# Fitting a minibinder to a Streptomyces HEPN domain protein

The surface to be covered is mostly helical, with leucines and alanines lying among arginines and neighbouring loops. It belongs to a SAV_6107 family HEPN domain-containing protein from Streptomyces.

Target sequence: MPAVQDLLDQAHYGLESASELDNPMAQYAEIHLAALRTAAAVLAALGRPEPTPRRRARIRSAWEVLPEIAPELSEFAEYFGRTARKRARAEAGIPGTVDAHDLEDIRYFTTLFLQRVESLDAIQNPPAVREAGSGNGATAMRRSS

Starting minibinder, 63 residues: METKEELLERALNKAMEYLLEASEEGKVSASLADRLFRIAFAVAAKGGDEEEAERKMKEVLKQ

This is the structural model for those sequences.
Amino acid sequence: MPAVQDLLDQAHYGLESASELDNPMAQYAEIHLAALRTAAAVLAALGRPEPTPRRRARIRSAWEVLPEIAPELSEFAEYFGRTARKRARAEAGIPGTVDAHDLEDIRYFTTLFLQRVESLDAIQNPPAVREAGSGNGATAMRRSS
Amino acid sequence: METKEELLERALNKAMEYLLEASEEGKVSASLADRLFRIAFAVAAKGGDEEEAERKMKEVLKQ
Repeated sequence: MPAVQDLLDQAHYGLESASELDNPMAQYAEIHLAALRTAAAVLAALGRPEPTPRRRARIRSAWEVLPEIAPELSEFAEYFGRTARKRARAEAGIPGTVDAHDLEDIRYFTTLFLQRVESLDAIQNPPAVREAGSGNGATAMRRSS
Repeated sequence: METKEELLERALNKAMEYLLEASEEGKVSASLADRLFRIAFAVAAKGGDEEEAERKMKEVLKQ
């Protein structure tokens, strides 16, 4: 789907351009935004309609929803869920929140997350295509880089 | 008196809820996601509140 690819393209761009920002908090925030765009791509590709309005009964973070939709991404959801507080503190301007190790760490995990999502069969072979009987077998490219 | 940290978390959760709802209607776009996330970041950075973030996000959803 075009929306999924656009989100992944924007995630790549943000991840690669973050180092051009002037301060580590801005860089951290931009890299985390790339992770959010990657998660949004998963929701766009794999999100399951919830016909009941009851899903509002409990507010859930993005990182709590992701494992339910894509269990193979649980380790990334755990990681980003645990870093969400540090990211939020950085966005709020709390001094000393982000150092060079934090930046290397989030850049590493965001890169892996993006690569893992791009290799998912559902991303390579969207449900609309699969429901139409996609029988060419080799359409999905499971590429790592 | 919530912290900026708490505000950002709630605003991002709201943005993702809107994106999930839009996904159910086939209306997610990269532009929509970017605008919602940046609203969350901007409102939290300036010390706004969750209602301000929601109001701005709803404006975006109207297109």

Every structure and every shift in binding here is computed, and none has been checked by experiment. Each mutant changes binder residues in the parent, meaning the best design so far.

## 1. Positions 5 and 38

The starting design has no reliable placement on the target, so its contacts are unknown. If only improvements are affordable, does lysine in place of Glu5, with leucine in place of Arg38, qualify? It doesn't; predicted binding goes down, with no trustworthy contacts to explain why.

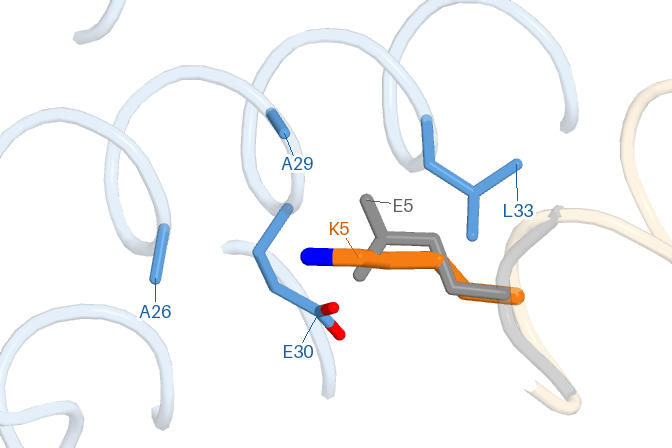
Lysine (orange) in place of Glu5 (gray) near target Glu30 and Leu33 (blue), with the old binder laid onto the new pose. Throughout, dashed lines are the polar contacts of just the one model drawn; the discussion ignores those that don't recur across predictions.

## 2. Positions 8, 23 and 34

Do serine in place of Leu8 and asparagine in place of both Ser23 and Asp34 cost us anything? No cost; predicted binding roughly holds. Placement remains uncertain, and the starting design stays the parent.

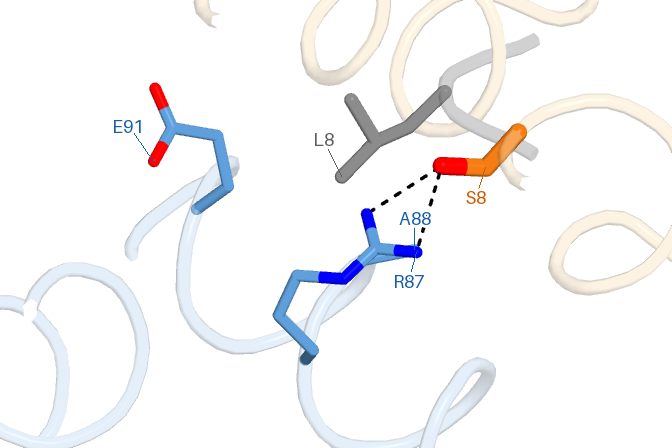
Serine in place of Leu8, with target Arg87, Ala88 and Glu91.

## 3. Positions 24 and 30

Would isoleucine in place of Glu24, with methionine in place of Ala30, help or hurt? Hurt, by prediction. Neither design docks convincingly, so the cause stays open.

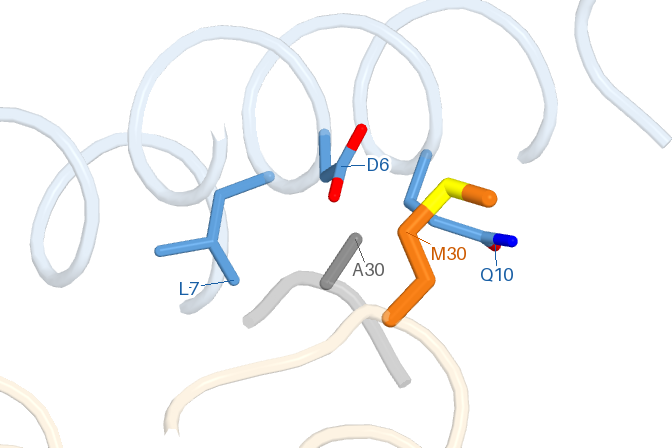
Methionine in place of Ala30, with target Asp6, Leu7 and Gln10.

## 4. Position 19

Does isoleucine in place of Leu19, in the first helix, improve binding, or is it a liability? It improves predicted binding, and this mutant becomes the parent. The binder now has a credible position, with Ile19 against target Ala40. Branching nearer the backbone may suit that small side chain.

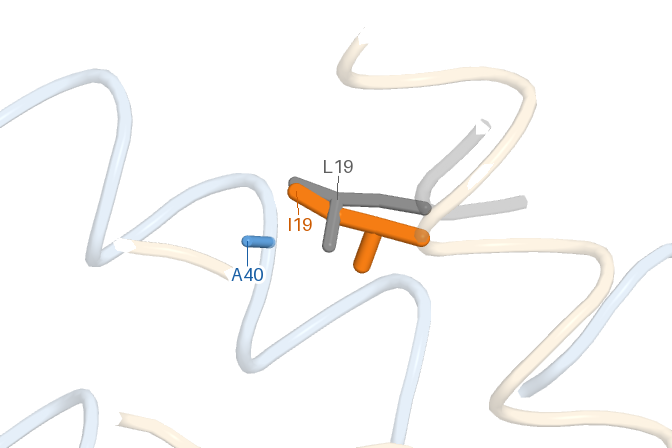
Isoleucine in place of Leu19, with target Ala40.

## 5. Position 20

Next door, Leu20 rests on target Leu43 and Arg48. How would you characterise lysine in place of Leu20? Unfavourable: modelled binding suffers. The placement becomes doubtful, perhaps because a hydrophobic contact is weakened.

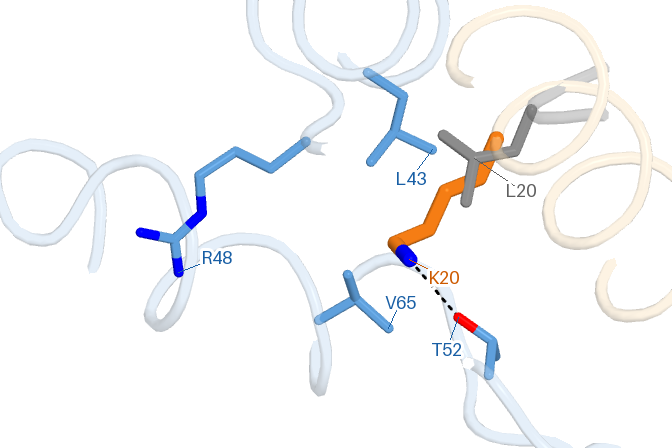
Lysine in place of Leu20, with target Leu43, Arg48 and Val65.

## 6. Positions 5 and 12

In the first helix, Glu5 touches target Ala88 and forms a salt bridge with target Arg89, while Leu12 meets target Leu36 and Arg87. Does tryptophan in place of Glu5, with serine in place of Leu12, qualify as an improvement? It doesn't; computed binding falls and docking turns uncertain. Losing either the charge pair or the leucine's packing could be responsible.

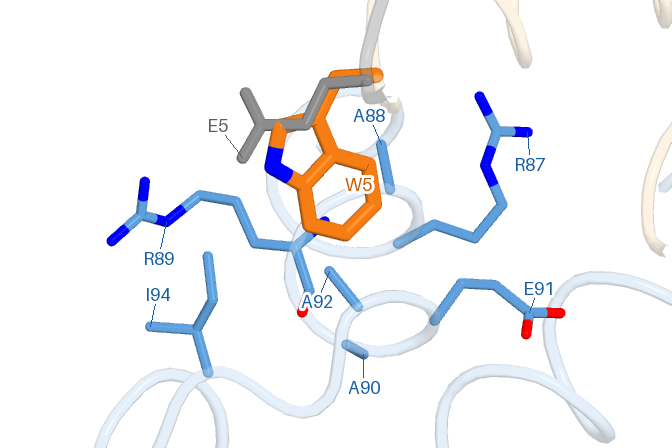
Tryptophan in place of Glu5, laid onto the parent's pose near target Ala88 and Arg89.

## 7. Positions 16 and 20

Met16 lies against target Ala40, Leu43 and Ala62, and Leu20 against target Leu43 and Arg48. Does tryptophan in place of Met16, with lysine in place of Leu20, cost us anything? No, it gains predicted binding, and both changes carry forward.

Trp16 keeps methionine's partners and adds target Ala39 and Val65. Lys20 still touches target Leu43 but sits near the like charge of target Arg60, and binder Glu24 trades a salt bridge with target Arg48 for contact with target Pro49. Since Lys20 alone sets this parent back, the gain probably comes from the broad ring covering more nonpolar surface.

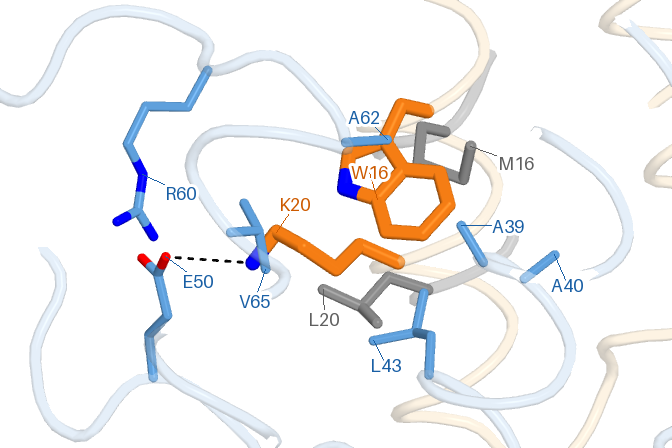
Tryptophan in place of Met16 and lysine in place of Leu20, with target Ala39, Leu43, Arg60 and Val65.

## 8. Positions 25 and 33

Glu25 has no lasting target contact, and Ala33, in the second helix, grazes target Leu7. Would valine in place of Glu25, with leucine in place of Ala33, help or hurt? Hurt badly, the prediction says, leaving no dependable placement. Leucine may crowd the interface, though neither change is tested alone.

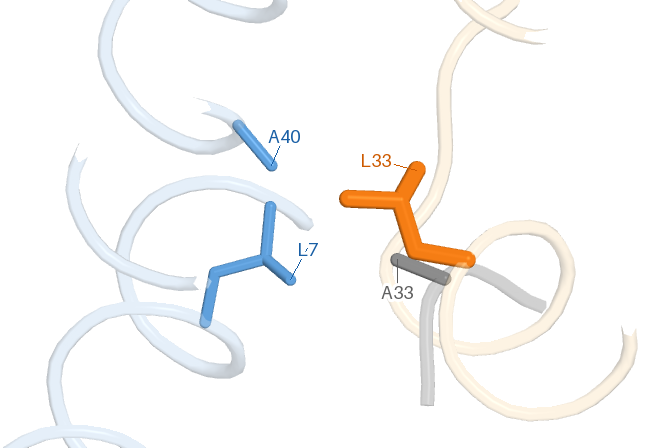
Leucine in place of Ala33, with target Leu7 and Ala40.

## 9. Positions 5 and 12

Glu5 lies on target Ala88 and Arg89, while Leu12 now only brushes target His32 and Leu36. Is arginine in place of Glu5, with isoleucine in place of Leu12, an improvement or a liability? A severe predicted liability, with docking unresolved. Repulsion from target Arg89 is one possible contributor.

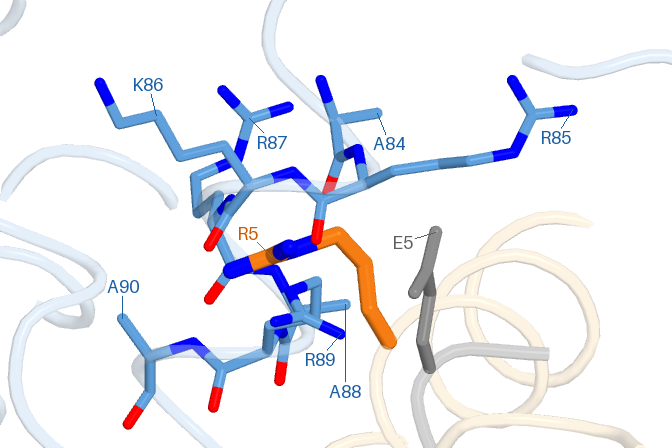
Arginine in place of Glu5, laid onto the parent's pose near target Arg85 and Arg89.

## 10. Position 23

Late in the first helix, Ser23 lightly touches target Leu43 and Ala44. What is the effect of phenylalanine in place of Ser23? Strongly unfavourable: modelled binding suffers and the pose becomes unreliable. This parent may not accommodate the ring.

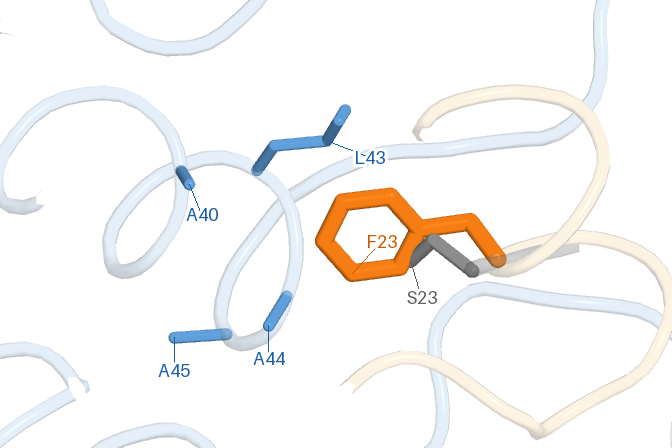
Phenylalanine in place of Ser23, laid onto the parent's pose near target Leu43 and Ala44.

## 11. Position 34

Asp34, in the second helix, forms a salt bridge with target Arg37. Does glutamine in place of Asp34 earn room in a tight budget? It doesn't; predicted binding drops sharply. No clear placement survives, suggesting that a neutral amide cannot replace the charge pair.

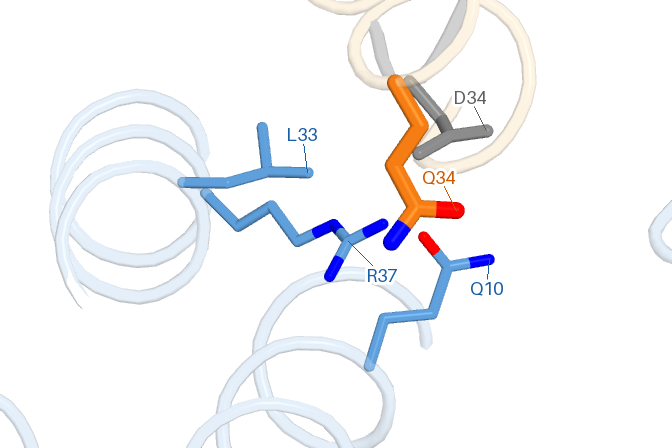
Glutamine in place of Asp34, laid onto the parent's pose near target Arg37.

## 12. Positions 8 and 34

Leu8 sits against target Ala88 and Glu91, and Asp34 pairs with target Arg37. Does tyrosine in place of Leu8, with leucine in place of Asp34, cost us anything? Yes, much predicted binding is lost, along with a credible pose. Removing the aspartate is again a likely cause.

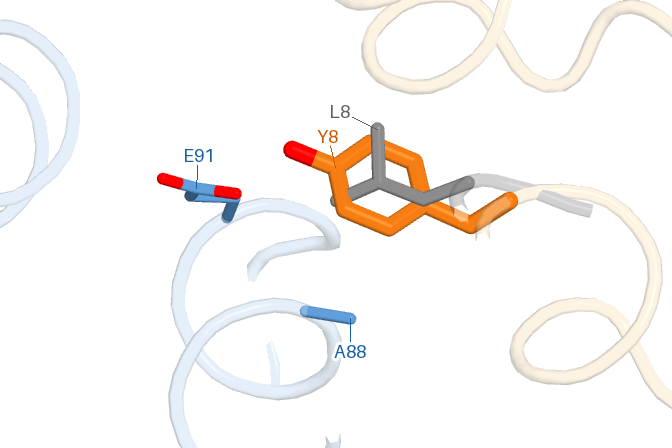
Tyrosine in place of Leu8, laid onto the parent's pose near target Ala88 and Glu91.

## 13. Position 12

Leu12 only skims target His32 and Leu36. Would glutamine in place of Leu12 help or hurt? Hurt greatly, in the model, and docking becomes uncertain. Such light contacts hardly explain this; leucine may also support the binder's own fold.

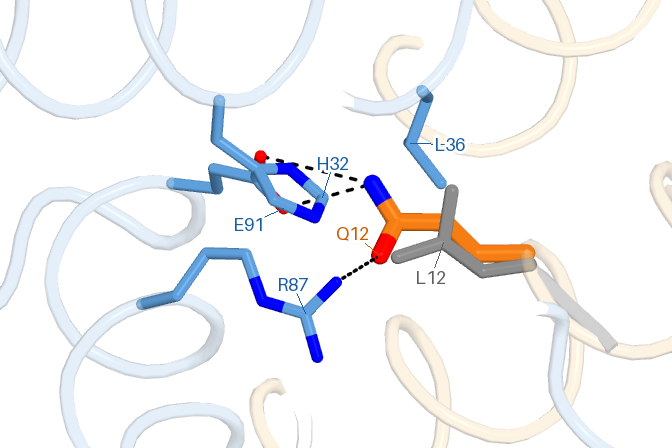
Glutamine in place of Leu12, with target His32, Leu36 and Arg87.

## 14. Positions 5, 14 and 19

Glu5 meets target Ala88 and Arg89, Lys14 meets target Ile59, and Ile19 grazes target Ala40 and Leu43. Are lysine in place of Glu5, glutamate in place of Lys14 and threonine in place of Ile19 an improvement or a liability? A major predicted liability, with no settled pose. Either charge reversal, or the more polar threonine, could contribute.

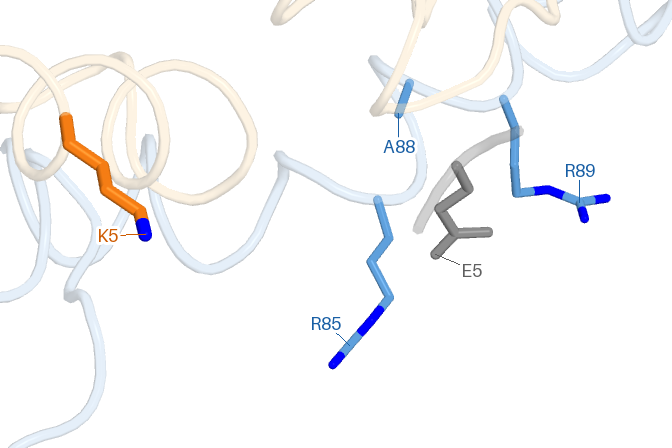
Lysine in place of Glu5, laid onto the parent's pose near target Arg85 and Arg89.

## 15. Positions 8, 14 and 28

Leu8 contacts target Ala88 and Glu91, Lys14 contacts target Ile59, and Val28, in the binder's loop, brushes target Ala3 and Ala44. How would you judge tyrosine in place of Leu8, valine in place of Lys14 and leucine in place of Val28? Favourable: computed binding improves, and all three enter the parent.

Tyr8 keeps the same partners, Val14 only grazes target Ile59, and Leu28 settles against target Leu7. That hydrophobic contact may help, but no single change can claim the gain.

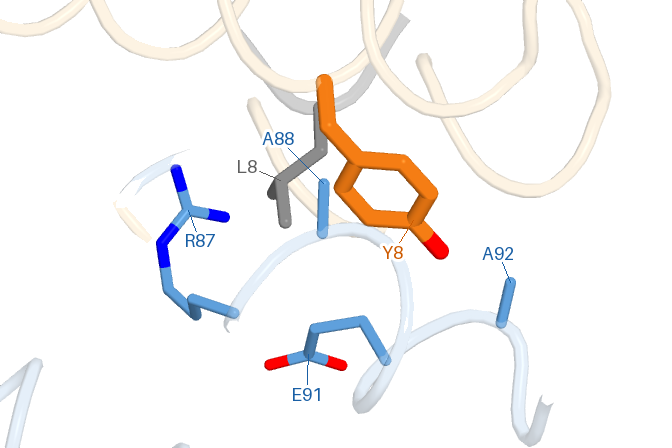
Tyrosine in place of Leu8, with target Ala88, Glu91 and Ala92.

## 16. Positions 23 and 24

Ser23 now rests on target Leu43, while Glu24 touches target Pro49 and hydrogen-bonds to the backbone of target Glu50. Does phenylalanine in place of Ser23, with aspartate in place of Glu24, qualify as an improvement? It qualifies; predicted binding rises greatly, and both changes are kept.

Phe23 spreads across target Leu43, Ala44, Gly47, Arg48 and Pro49. Asp24 retains the backbone hydrogen bond despite the like charge of target Glu50. The same ring fares badly in mutant 10, so the shorter aspartate or the intervening changes may be what lets it fit.

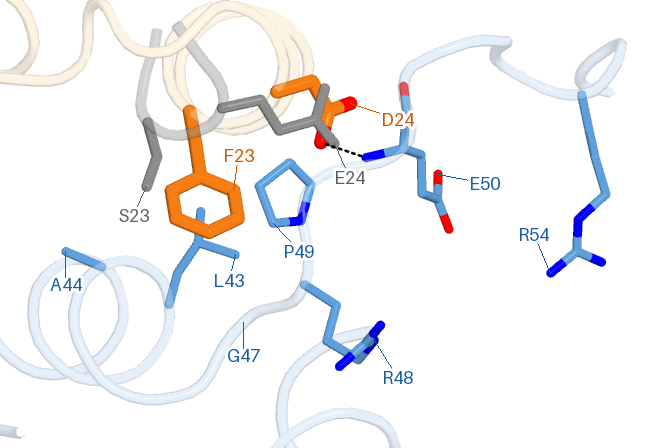
Phenylalanine in place of Ser23 and aspartate in place of Glu24, with target Leu43, Pro49 and Glu50.

## 17. Positions 17, 33 and 41

Glu17 engages the target through a salt bridge to Arg56, contact with Ile59 and a hydrogen bond to the Arg60 backbone. Binder Ala33 grazes target Leu7, and binder Phe41 covers target Leu33 and Glu91. Do leucine in place of Glu17, valine in place of Ala33 and serine in place of Phe41 cost us anything? Yes, predicted binding declines.

Val33 meets target Leu7 more fully, but Leu17 scarcely reaches target Ile59, and Ser41 only brushes target Glu91. The lost polar and aromatic contacts probably outweigh the added packing.

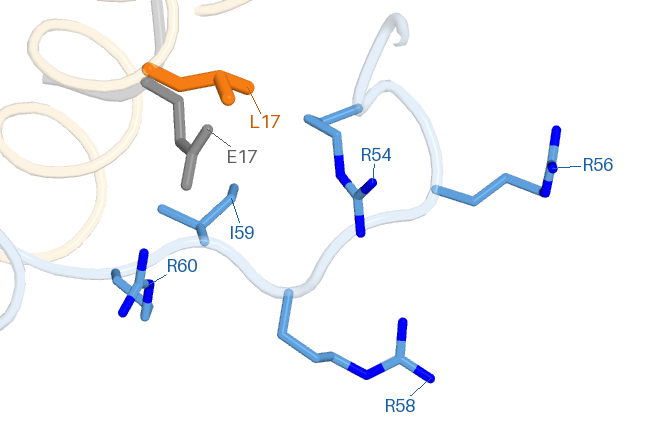
Leucine in place of Glu17, with target Arg56, Ile59 and Arg60.

## 18. Position 37

Phe37, in the second helix, lies across target Leu33, Leu36 and Arg37. Does aspartate in place of Phe37 improve binding, or is it a liability? It's a large predicted liability. Asp37 still touches both leucines and gains a salt bridge with target Arg87, but replacing a ring with a charge on nonpolar surface probably costs more.

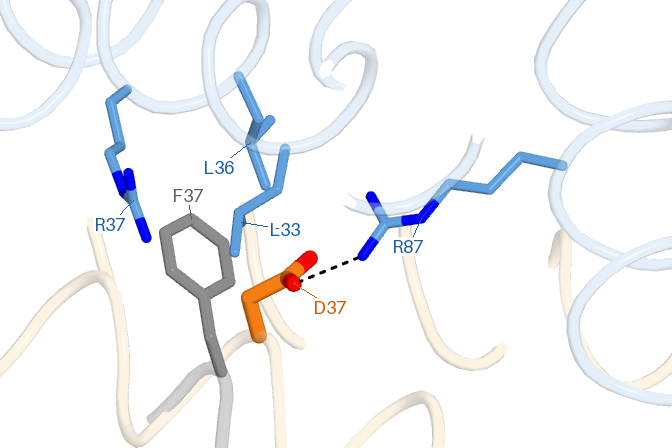
Aspartate in place of Phe37, with target Leu33, Leu36, Arg37 and Arg87.

## What this target asks of a binder

Mutant 16 is the best design overall, with a confidently modelled interface and far better predicted binding than the start.

Its sequence: METKEELYERALNVAWEYIKEAFDEGKLSASLADRLFRIAFAVAAKGGDEEEAERKMKEVLKQ

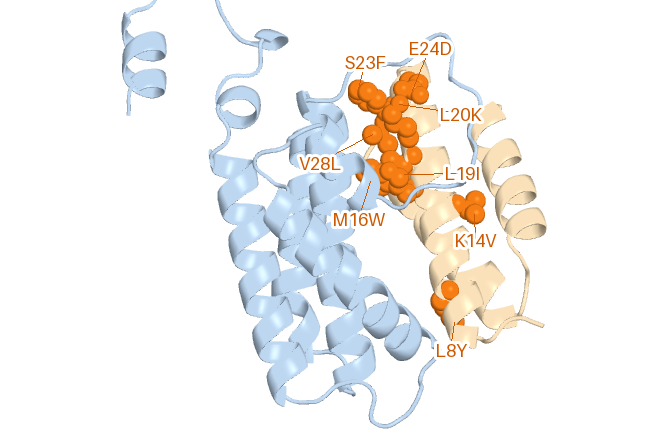
The final complex, target pale blue and binder pale orange, with side chains that differ from the start as orange spheres.

The predictions favour aromatic binder residues over the target's leucines and alanines: Trp16, Phe37 and, in the right company, Phe23. Tyr8 and Phe41 extend the packing, though neither is tested alone. They also favour leucine at 12 and isoleucine at 19.

Around this core, the favoured design sets acids against arginines. The clearest case is Asp34 with target Arg37; Glu5 with target Arg89 and Glu17 with target Arg56 are only varied alongside other changes. The predictions argue against neutralising position 34, putting polar side chains at 12 or 37, and, less certainly, placing positive charge at 5.